Researcher: The target is L-rhamnose mutarotase from a Gemmatimonadota bacterium: MQQFGLTLELKDDPEIIAKYKEFHANPWLEPLQGAKDVGVVDMKIFLLGTRMFMYLTAVDDFVPERDFARYMEQNPKAREWDDLMRTFQQKVPEAKEDEWWATMELVFDMQLHI

The starting design is a nanobody: QVQLQESGGGLVQAGGSLRLSCTVSGRTEDIKMMGWFRQAAGKGREFVAAMILGEDFTYHTDSVKGRFTISKDSAKNTMYLQMNSLKPEDTAVYYCAHSTRITRLDDEGEMENWGQGTQVTVSS

Backbone model:
């Protein structure tokens, strides 16, 4: 089981933030199934103000760059969802040129010490 | 196979109002998004407003929020842009556009077809 932390921001507009939450309360189901099909086990997104944190768990064979590309290629609705969500979102300053969701460094894993 | 035609442009005094229309013909059942963009003389084309058809969602650029309202009359296959409290800075050619995919609303590169444009001129 692999674990990933990612971060992104929402545009600082109350209407955008509210609509983003509404879309995630009643999400399109095809993107969810597509994510599971490529090895995503679970995904949680937390929001404070405009700052988001995604905690993603995946199977041991999951390779983020490869398998998110496969997810997008295999699922037209997943690509549409991702494109629509970018209307609400903006990169964090630390994001690399090729990143939308910025990858975070794992700095502590309690399981490695017990 | 989708045709878009803007109308309703013209000359108006600052503080005035106009309503732009975008009439859609051809194969309209495949349209998922529609939007308004504008281009001032000597500038690039910029996003104004967009909507997702079938979702109750519209999106407006910050400079027009509270003044412009995008809407649609499905019976007439017509999208509107109600423009109130017009400013000289709103002077531009206004274009409607569509996509058959749901995509990033404020990205002109995602639009598949465009109208020919209608001139809006706001005098002081």
């Amino acid at each position: 089981m692999q674990q990933f932390g990612l971060t992104l921001e929402l545009k600082d507009d109350p209407e955008i933030i509210a609509k983003y939450k509404e879309f995630h309360a009643n999400p399109w189901l095809e993107p969810l199934q597509g994510a599971k099909d490529v090895g995503v086990v679970d995904m949680k997104i937390f929001l404070l103000g405009t700052r988001m944190f995604m905690y993603l768990t995946a199977v041991d064979d999951f390779v983020p760059e490869r398998d998110f590309a496969r997810y997008m290629e295999q699922n037209p609705k997943a690509r549409e969802w991702d494109d629509l969500m970018r209307t609400f979102q903006q990169k964090v300053p630390e994001a690399k040129e090729d990143e939308w969701w910025a990858t975070m460094e794992l700095v502590f894993d309690m399981q490695l010490h017990i | 196979q989708v045709q878009l035609q803007e109308s309703g442009g013209g000359l108006v005094q600052a503080g005035g109002s106009l309503r732009l229309s975008c009439t859609v013909s051809g194969r309209t059942e495949d349209i998922k998004m529609m939007g308004w963009f504008r281009q001032a003389a000597g500038k690039g084309r910029e996003f104004v407003a967009a909507m997702i058809l079938g979702e109750d969602f519209t999106y407006h650029t910050d400079s027009v929020k509270g003044r412009f309202t995008i809407s649609k009359d499905s019976a007439k296959n017509t999208m509107y842009l109600q423009m109130n409290s017009l400013k000289p800075e709103d002077t531009a050619v206004y274009y409607c556009a569509h996509s058959t995919r749901i995509t990033r609303l404020d990205d002109e590169g995602e639009m598949e077809n465009w109208g020919q444009g209608t001139q809006v001129t706001v005098s002081s």

How does it sit?

Modeller: Every structure and binding effect here, however plausible, is computed rather than measured. Numbering is sequential along each chain and follows no antibody scheme.

In the binder's CDR2, Ile52 rests on target Leu84, Phe57 on Lys19 and Phe88, and Tyr59 on Ile16 and Thr87. In CDR3, Ile102 meets target Trp28 and Leu84, and Leu105 lies against Thr87. Hydrogen bonds and salt bridges reach target Lys11, Asp13 and Asp83, though each also has a like-charged binder residue nearby.

Researcher: Is the D106Y variant worth synthesizing for tighter binding?

Modeller: Binder Asp106 forms a salt bridge with target Lys11. The variant probably binds worse, so no. It has no reliable pose, perhaps because neutral tyrosine cannot replace the charge pairing.

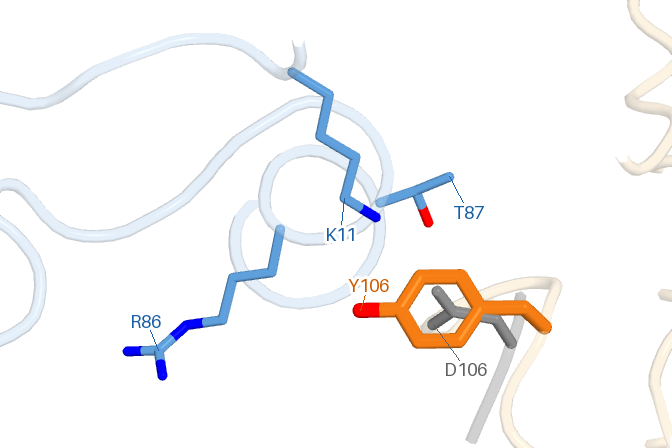
D106Y beside target Lys11, Arg86 and Thr87, with the old side chain gray, the new one orange and target residues blue. Only one of the repeated predictions is pictured each time, with dashes for its possible hydrogen bonds; the text goes by what most predictions agree on, which may be fewer bonds.

Researcher: Does Y59D show enhanced affinity over the starting design?

Modeller: Binder Tyr59 hydrogen-bonds to target Lys11 while covering Ile16 and Thr87. With aspartate, predicted affinity is diminished and the binder's placement is uncertain. A short, charged side chain presumably cannot stand in for a ring on that partly nonpolar surface.

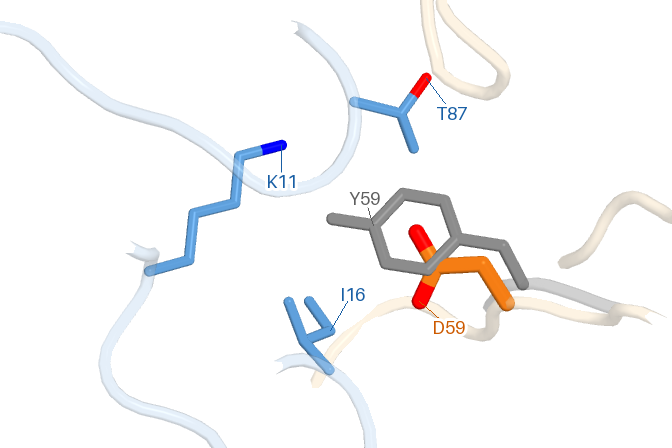
Y59D with target Lys11, Ile16 and Thr87.

Researcher: Could D106S, replacing the aspartate that pairs with target Lys11, weaken the interaction?

Modeller: Yes, it is predicted to, and no dependable pose emerges. A small and a large neutral replacement both lose, which suggests that the charge matters more than the size.

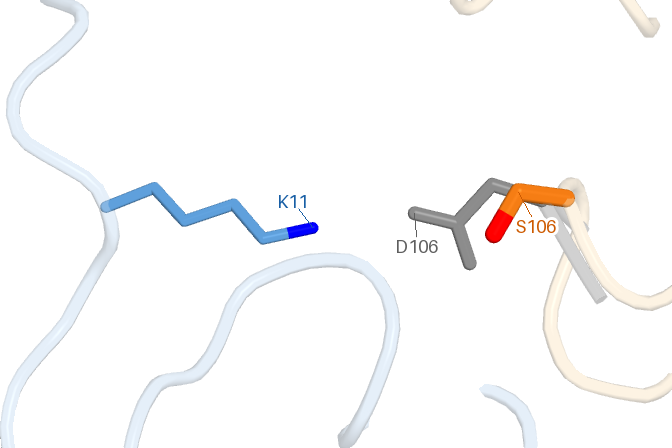
D106S with target Lys11.

Researcher: Briefly, T103I and binding?

Modeller: Thr103, in CDR3, hydrogen-bonds to target Asp83. The mutation impairs modelled binding. Its contacts cannot be placed with confidence, but isoleucine has no hydroxyl to offer the carboxylate, a plausible cause.

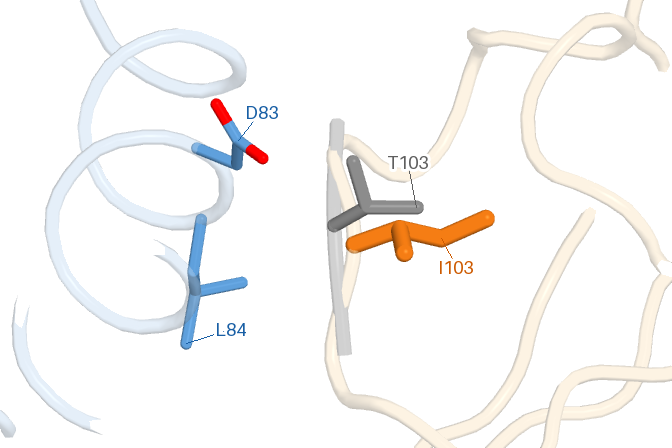
T103I with target Asp83 and Leu84.

Researcher: T103K replaces that same partner of target Asp83. Is it worth making?

Modeller: No, it is expected to bind worse. Lysine could in principle pair with aspartate, but no settled pose supports that. In this design, threonine's compact shape and short hydrogen bond may fit better than either larger residue.

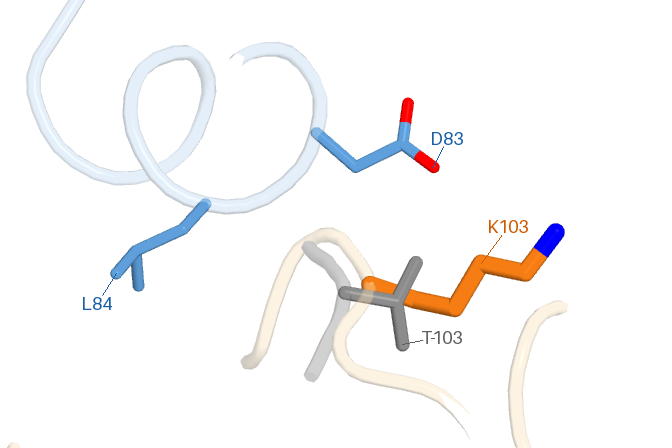
T103K with target Asp83 and Leu84.

Researcher: Does G109D enhance affinity?

Modeller: Gly109, in CDR3, has no lasting contact with the target, and predicted affinity is comparable after the mutation. The aspartate makes no lasting contact either. Elsewhere, binder Glu55 gains a hydrogen bond to target Trp28, Lys65 gains a salt bridge to target Glu15, and Glu110 no longer sits near target Asp83. These shifts bring no clear benefit, so glycine stays.

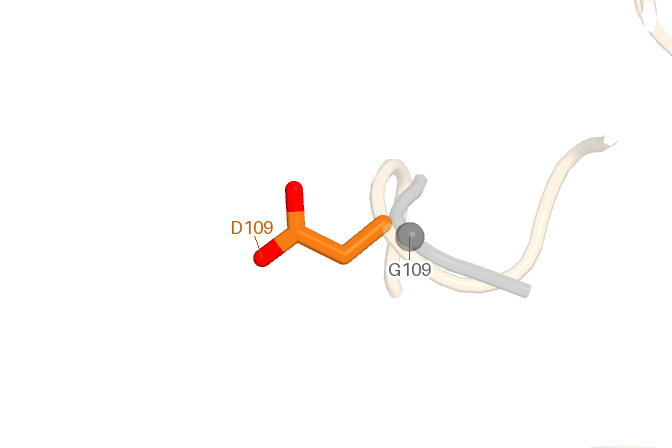
G109D, with no target residue close enough to draw.

Researcher: Could I52R weaken the interaction?

Modeller: Binder Ile52 makes a hydrophobic contact with target Leu84, and arginine is predicted to weaken binding. The pose is unresolved, but a long, charged side chain is probably costly against a leucine. The starting sequence remains the working design.

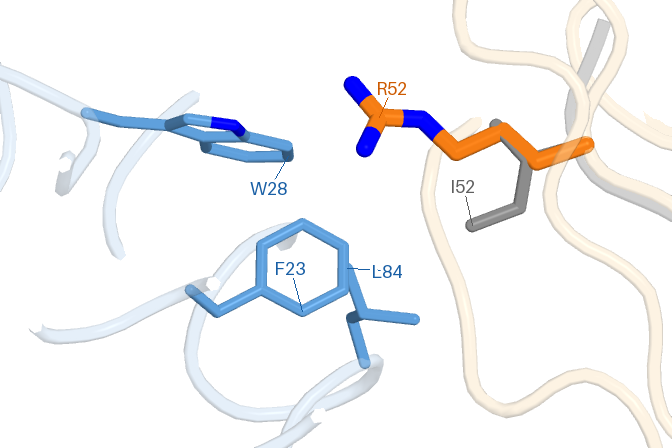
I52R laid onto the earlier design's pose, with target Phe23, Trp28 and Leu84.

Researcher: What does I102Y do to binding?

Modeller: Binder Ile102 lies against target Trp28 and Leu84. Tyrosine improves predicted binding and joins the working design. It lies over target Asp83 and Leu84, where a broad ring with a polar tip may suit the mixed surface. Binder Glu110 loses its unfavorable closeness to Asp83, which could also help. Binder Thr103 loses its hydrogen bond to that aspartate, so the bond appears dispensable here.

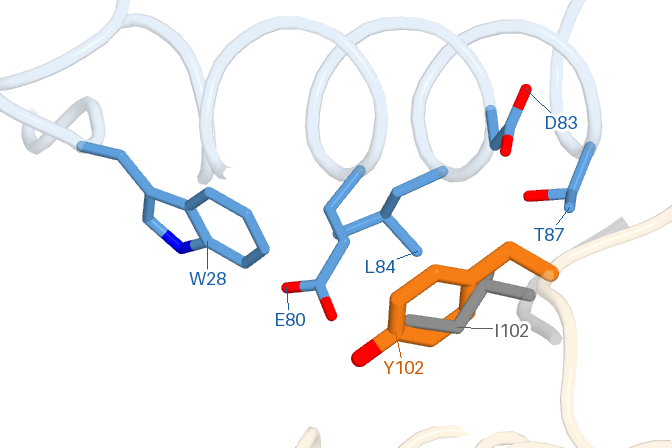
I102Y, the old binder laid onto the new pose, with target Trp28, Glu80, Asp83, Leu84 and Thr87.

Researcher: Is R104Q worth synthesizing on top of that?

Modeller: Binder Arg104 now only grazes target Lys11, Arg86 and Thr87. The variant is likely worth it, with tighter binding predicted. Gln104 hydrogen-bonds to Lys11 and to the backbone of Arg86. A neutral amide probably suits these two positive neighbors better than another positive charge does. It is carried forward.

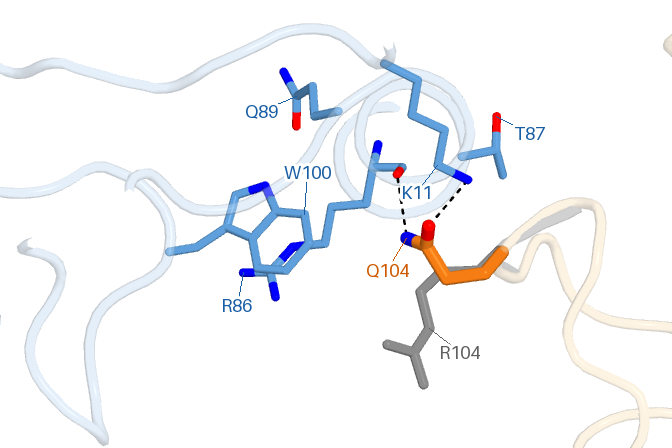
R104Q with target Lys11, Arg86, Thr87, Gln89 and Trp100.

Researcher: Does F57T raise affinity over the working design?

Modeller: Binder Phe57 nestles among target Glu15, Ile16, Lys19 and Phe88. With threonine, computed affinity is diminished. The smaller residue only brushes those neighbors, so lost packing is the likely cause. New contacts elsewhere, including a hydrogen bond from binder Thr58 to target Glu15, do not make up the loss.

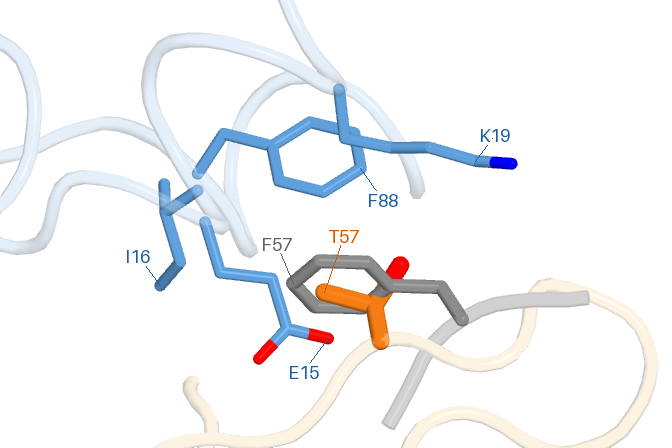
F57T with target Glu15, Ile16, Lys19 and Phe88.

Researcher: Could I52L weaken binding?

Modeller: Binder Ile52 now touches target Leu84 and Phe88. Weakening is unlikely, as modelled binding stays similar. Leucine keeps Phe88 but loses Leu84, while binder Arg101 gains a salt bridge with target Asp83. The position seems to tolerate a similar hydrophobic residue, but isoleucine stays.

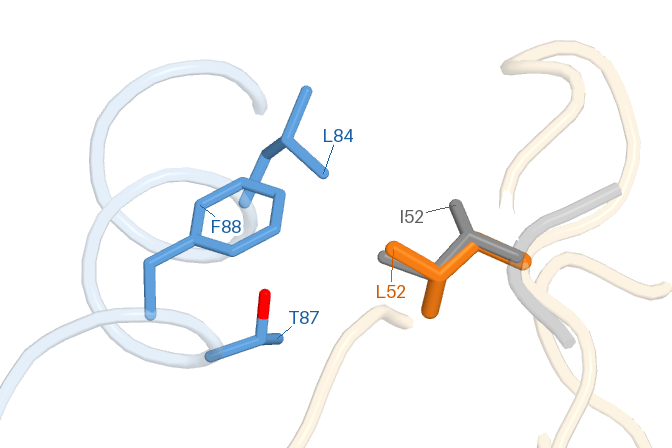
I52L with target Leu84, Thr87 and Phe88.

Researcher: Briefly, F57Y and Y102M together?

Modeller: Binder Phe57 contacts target Glu15, Ile16, Lys19 and Phe88, and Tyr102 covers target Glu80, Asp83 and Leu84. The pair greatly impairs predicted binding and leaves no trustworthy pose. The added hydroxyl might crowd one site and the lost ring uncover the other, but this round cannot assign the blame.

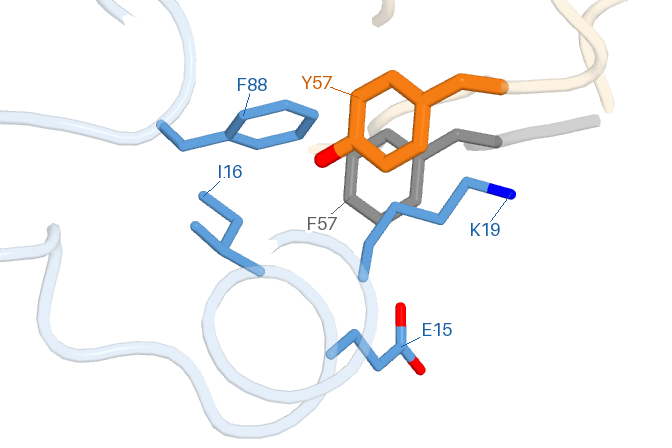
F57Y with target Glu15, Ile16, Lys19 and Phe88.

Researcher: Would Y59P be worth making?

Modeller: In the working design, Tyr59 leans on target Asp13 and Ile16. The variant is predicted to bind worse, so no. Proline holds no stable contact, and binder Ile52 loses target Phe88. As with aspartate, removing the aromatic ring probably costs packing, and proline may also distort the backbone.

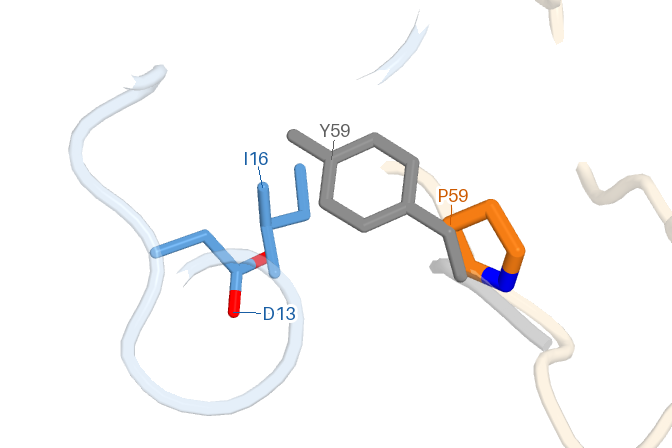
Y59P with target Asp13 and Ile16.

Researcher: Y102G removes the ring lying over target Glu80, Asp83 and Leu84. Is affinity enhanced?

Modeller: No, the prediction is that it falls. Glycine makes a backbone-to-backbone hydrogen bond with Leu84, and binder Arg101 and Thr103 engage Asp83, but binder Gln104 loses its bond to target Lys11. The new polar contacts apparently cannot replace the ring, and glycine may loosen the loop.

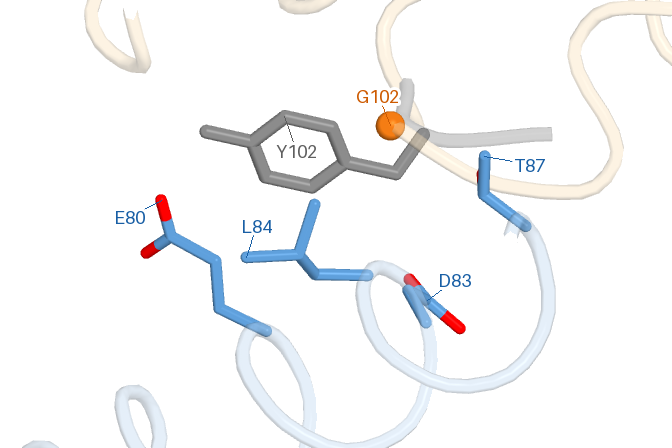
Y102G with target Glu80, Asp83, Leu84 and Thr87.

Researcher: Could L105W weaken the interaction?

Modeller: Binder Leu105 now rests against target Ile16. Weakening is unlikely, since tryptophan is expected to strengthen binding. It keeps Ile16 and also reaches target Thr87 and Phe88, so its larger ring system probably fills this mostly nonpolar patch better. It enters the working design.

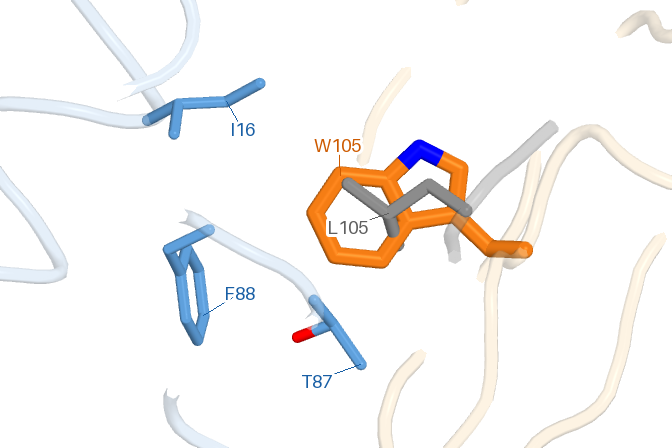
L105W with target Ile16, Thr87 and Phe88.

Researcher: And what do E55Q and T103V together do to binding?

Modeller: Binder Glu55 touches target Phe23 and makes a backbone hydrogen bond to Lys19, while Thr103 just skims target Thr87. The pair improves predicted binding, and both are kept. Gln55 retains those contacts and adds target Leu84, and Val103 still only skims Thr87.

Losing a charge beside nonpolar residues may help, but neither mutation is isolated, so neither earns the credit. Unlike the earlier isoleucine and lysine, valine matches threonine's size, and it arrives after the bond to target Asp83 has gone.

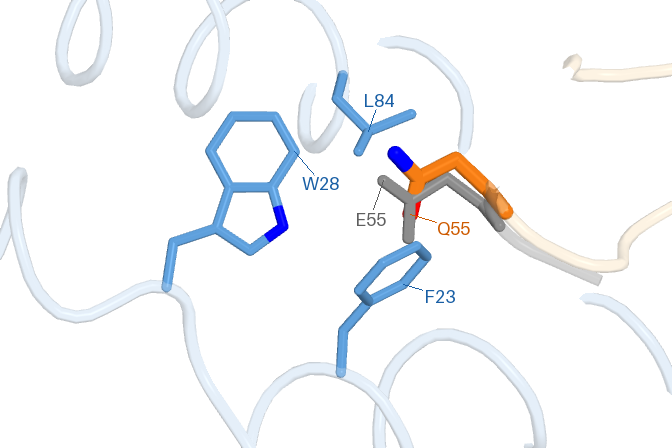
E55Q with target Phe23, Trp28 and Leu84.

Researcher: Which design comes out best overall?

Modeller: The one carrying E55Q, I102Y, T103V, R104Q and L105W: QVQLQESGGGLVQAGGSLRLSCTVSGRTEDIKMMGWFRQAAGKGREFVAAMILGQDFTYHTDSVKGRFTISKDSAKNTMYLQMNSLKPEDTAVYYCAHSTRYVQWDDEGEMENWGQGTQVTVSS

It is predicted to bind far better than the start, with a confidently modelled interface. That includes salt bridges from binder Lys32 to target Glu80 and from binder Lys65 to target Asp13.

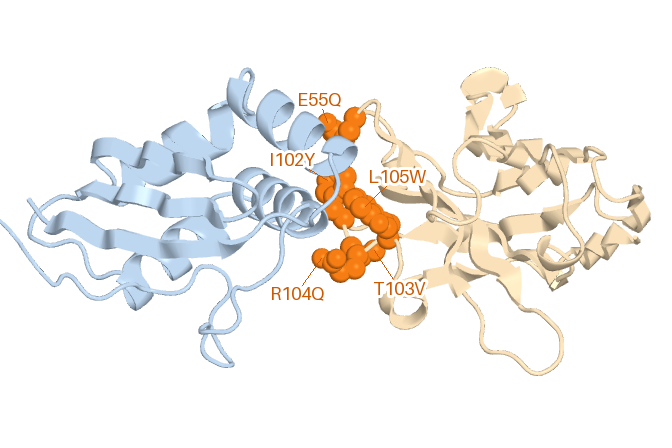
The whole final complex, target pale blue and binder pale orange, with side chains that differ from the start as orange spheres.

Researcher: So what does this target want from a binder?

Modeller: The predictions favor aromatic side chains spread across its helices: Phe57 against target Ile16, Lys19 and Phe88; Tyr59 against Asp13 and Ile16; Tyr102 over Glu80, Asp83 and Leu84; and Trp105 on Ile16, Thr87 and Phe88. Binder position 52 suits isoleucine or leucine, and 104 suits a neutral hydrogen-bonding residue beside target Lys11 and Arg86. Binder Gln55 and Val103 are supported only as a pair. Binder Asp106 looks worth keeping, although that evidence comes from the starting design and its salt bridge is not among the final contacts.

They disfavor trading the rings at binder positions 57, 59 or 102 for small residues, combining F57Y with Y102M, and placing arginine against target Leu84 or beside Lys11. At least in the starting design, isoleucine and lysine at binder position 103 are also best avoided. Where aromatic packing is given up, extra polar contacts elsewhere do not restore predicted binding.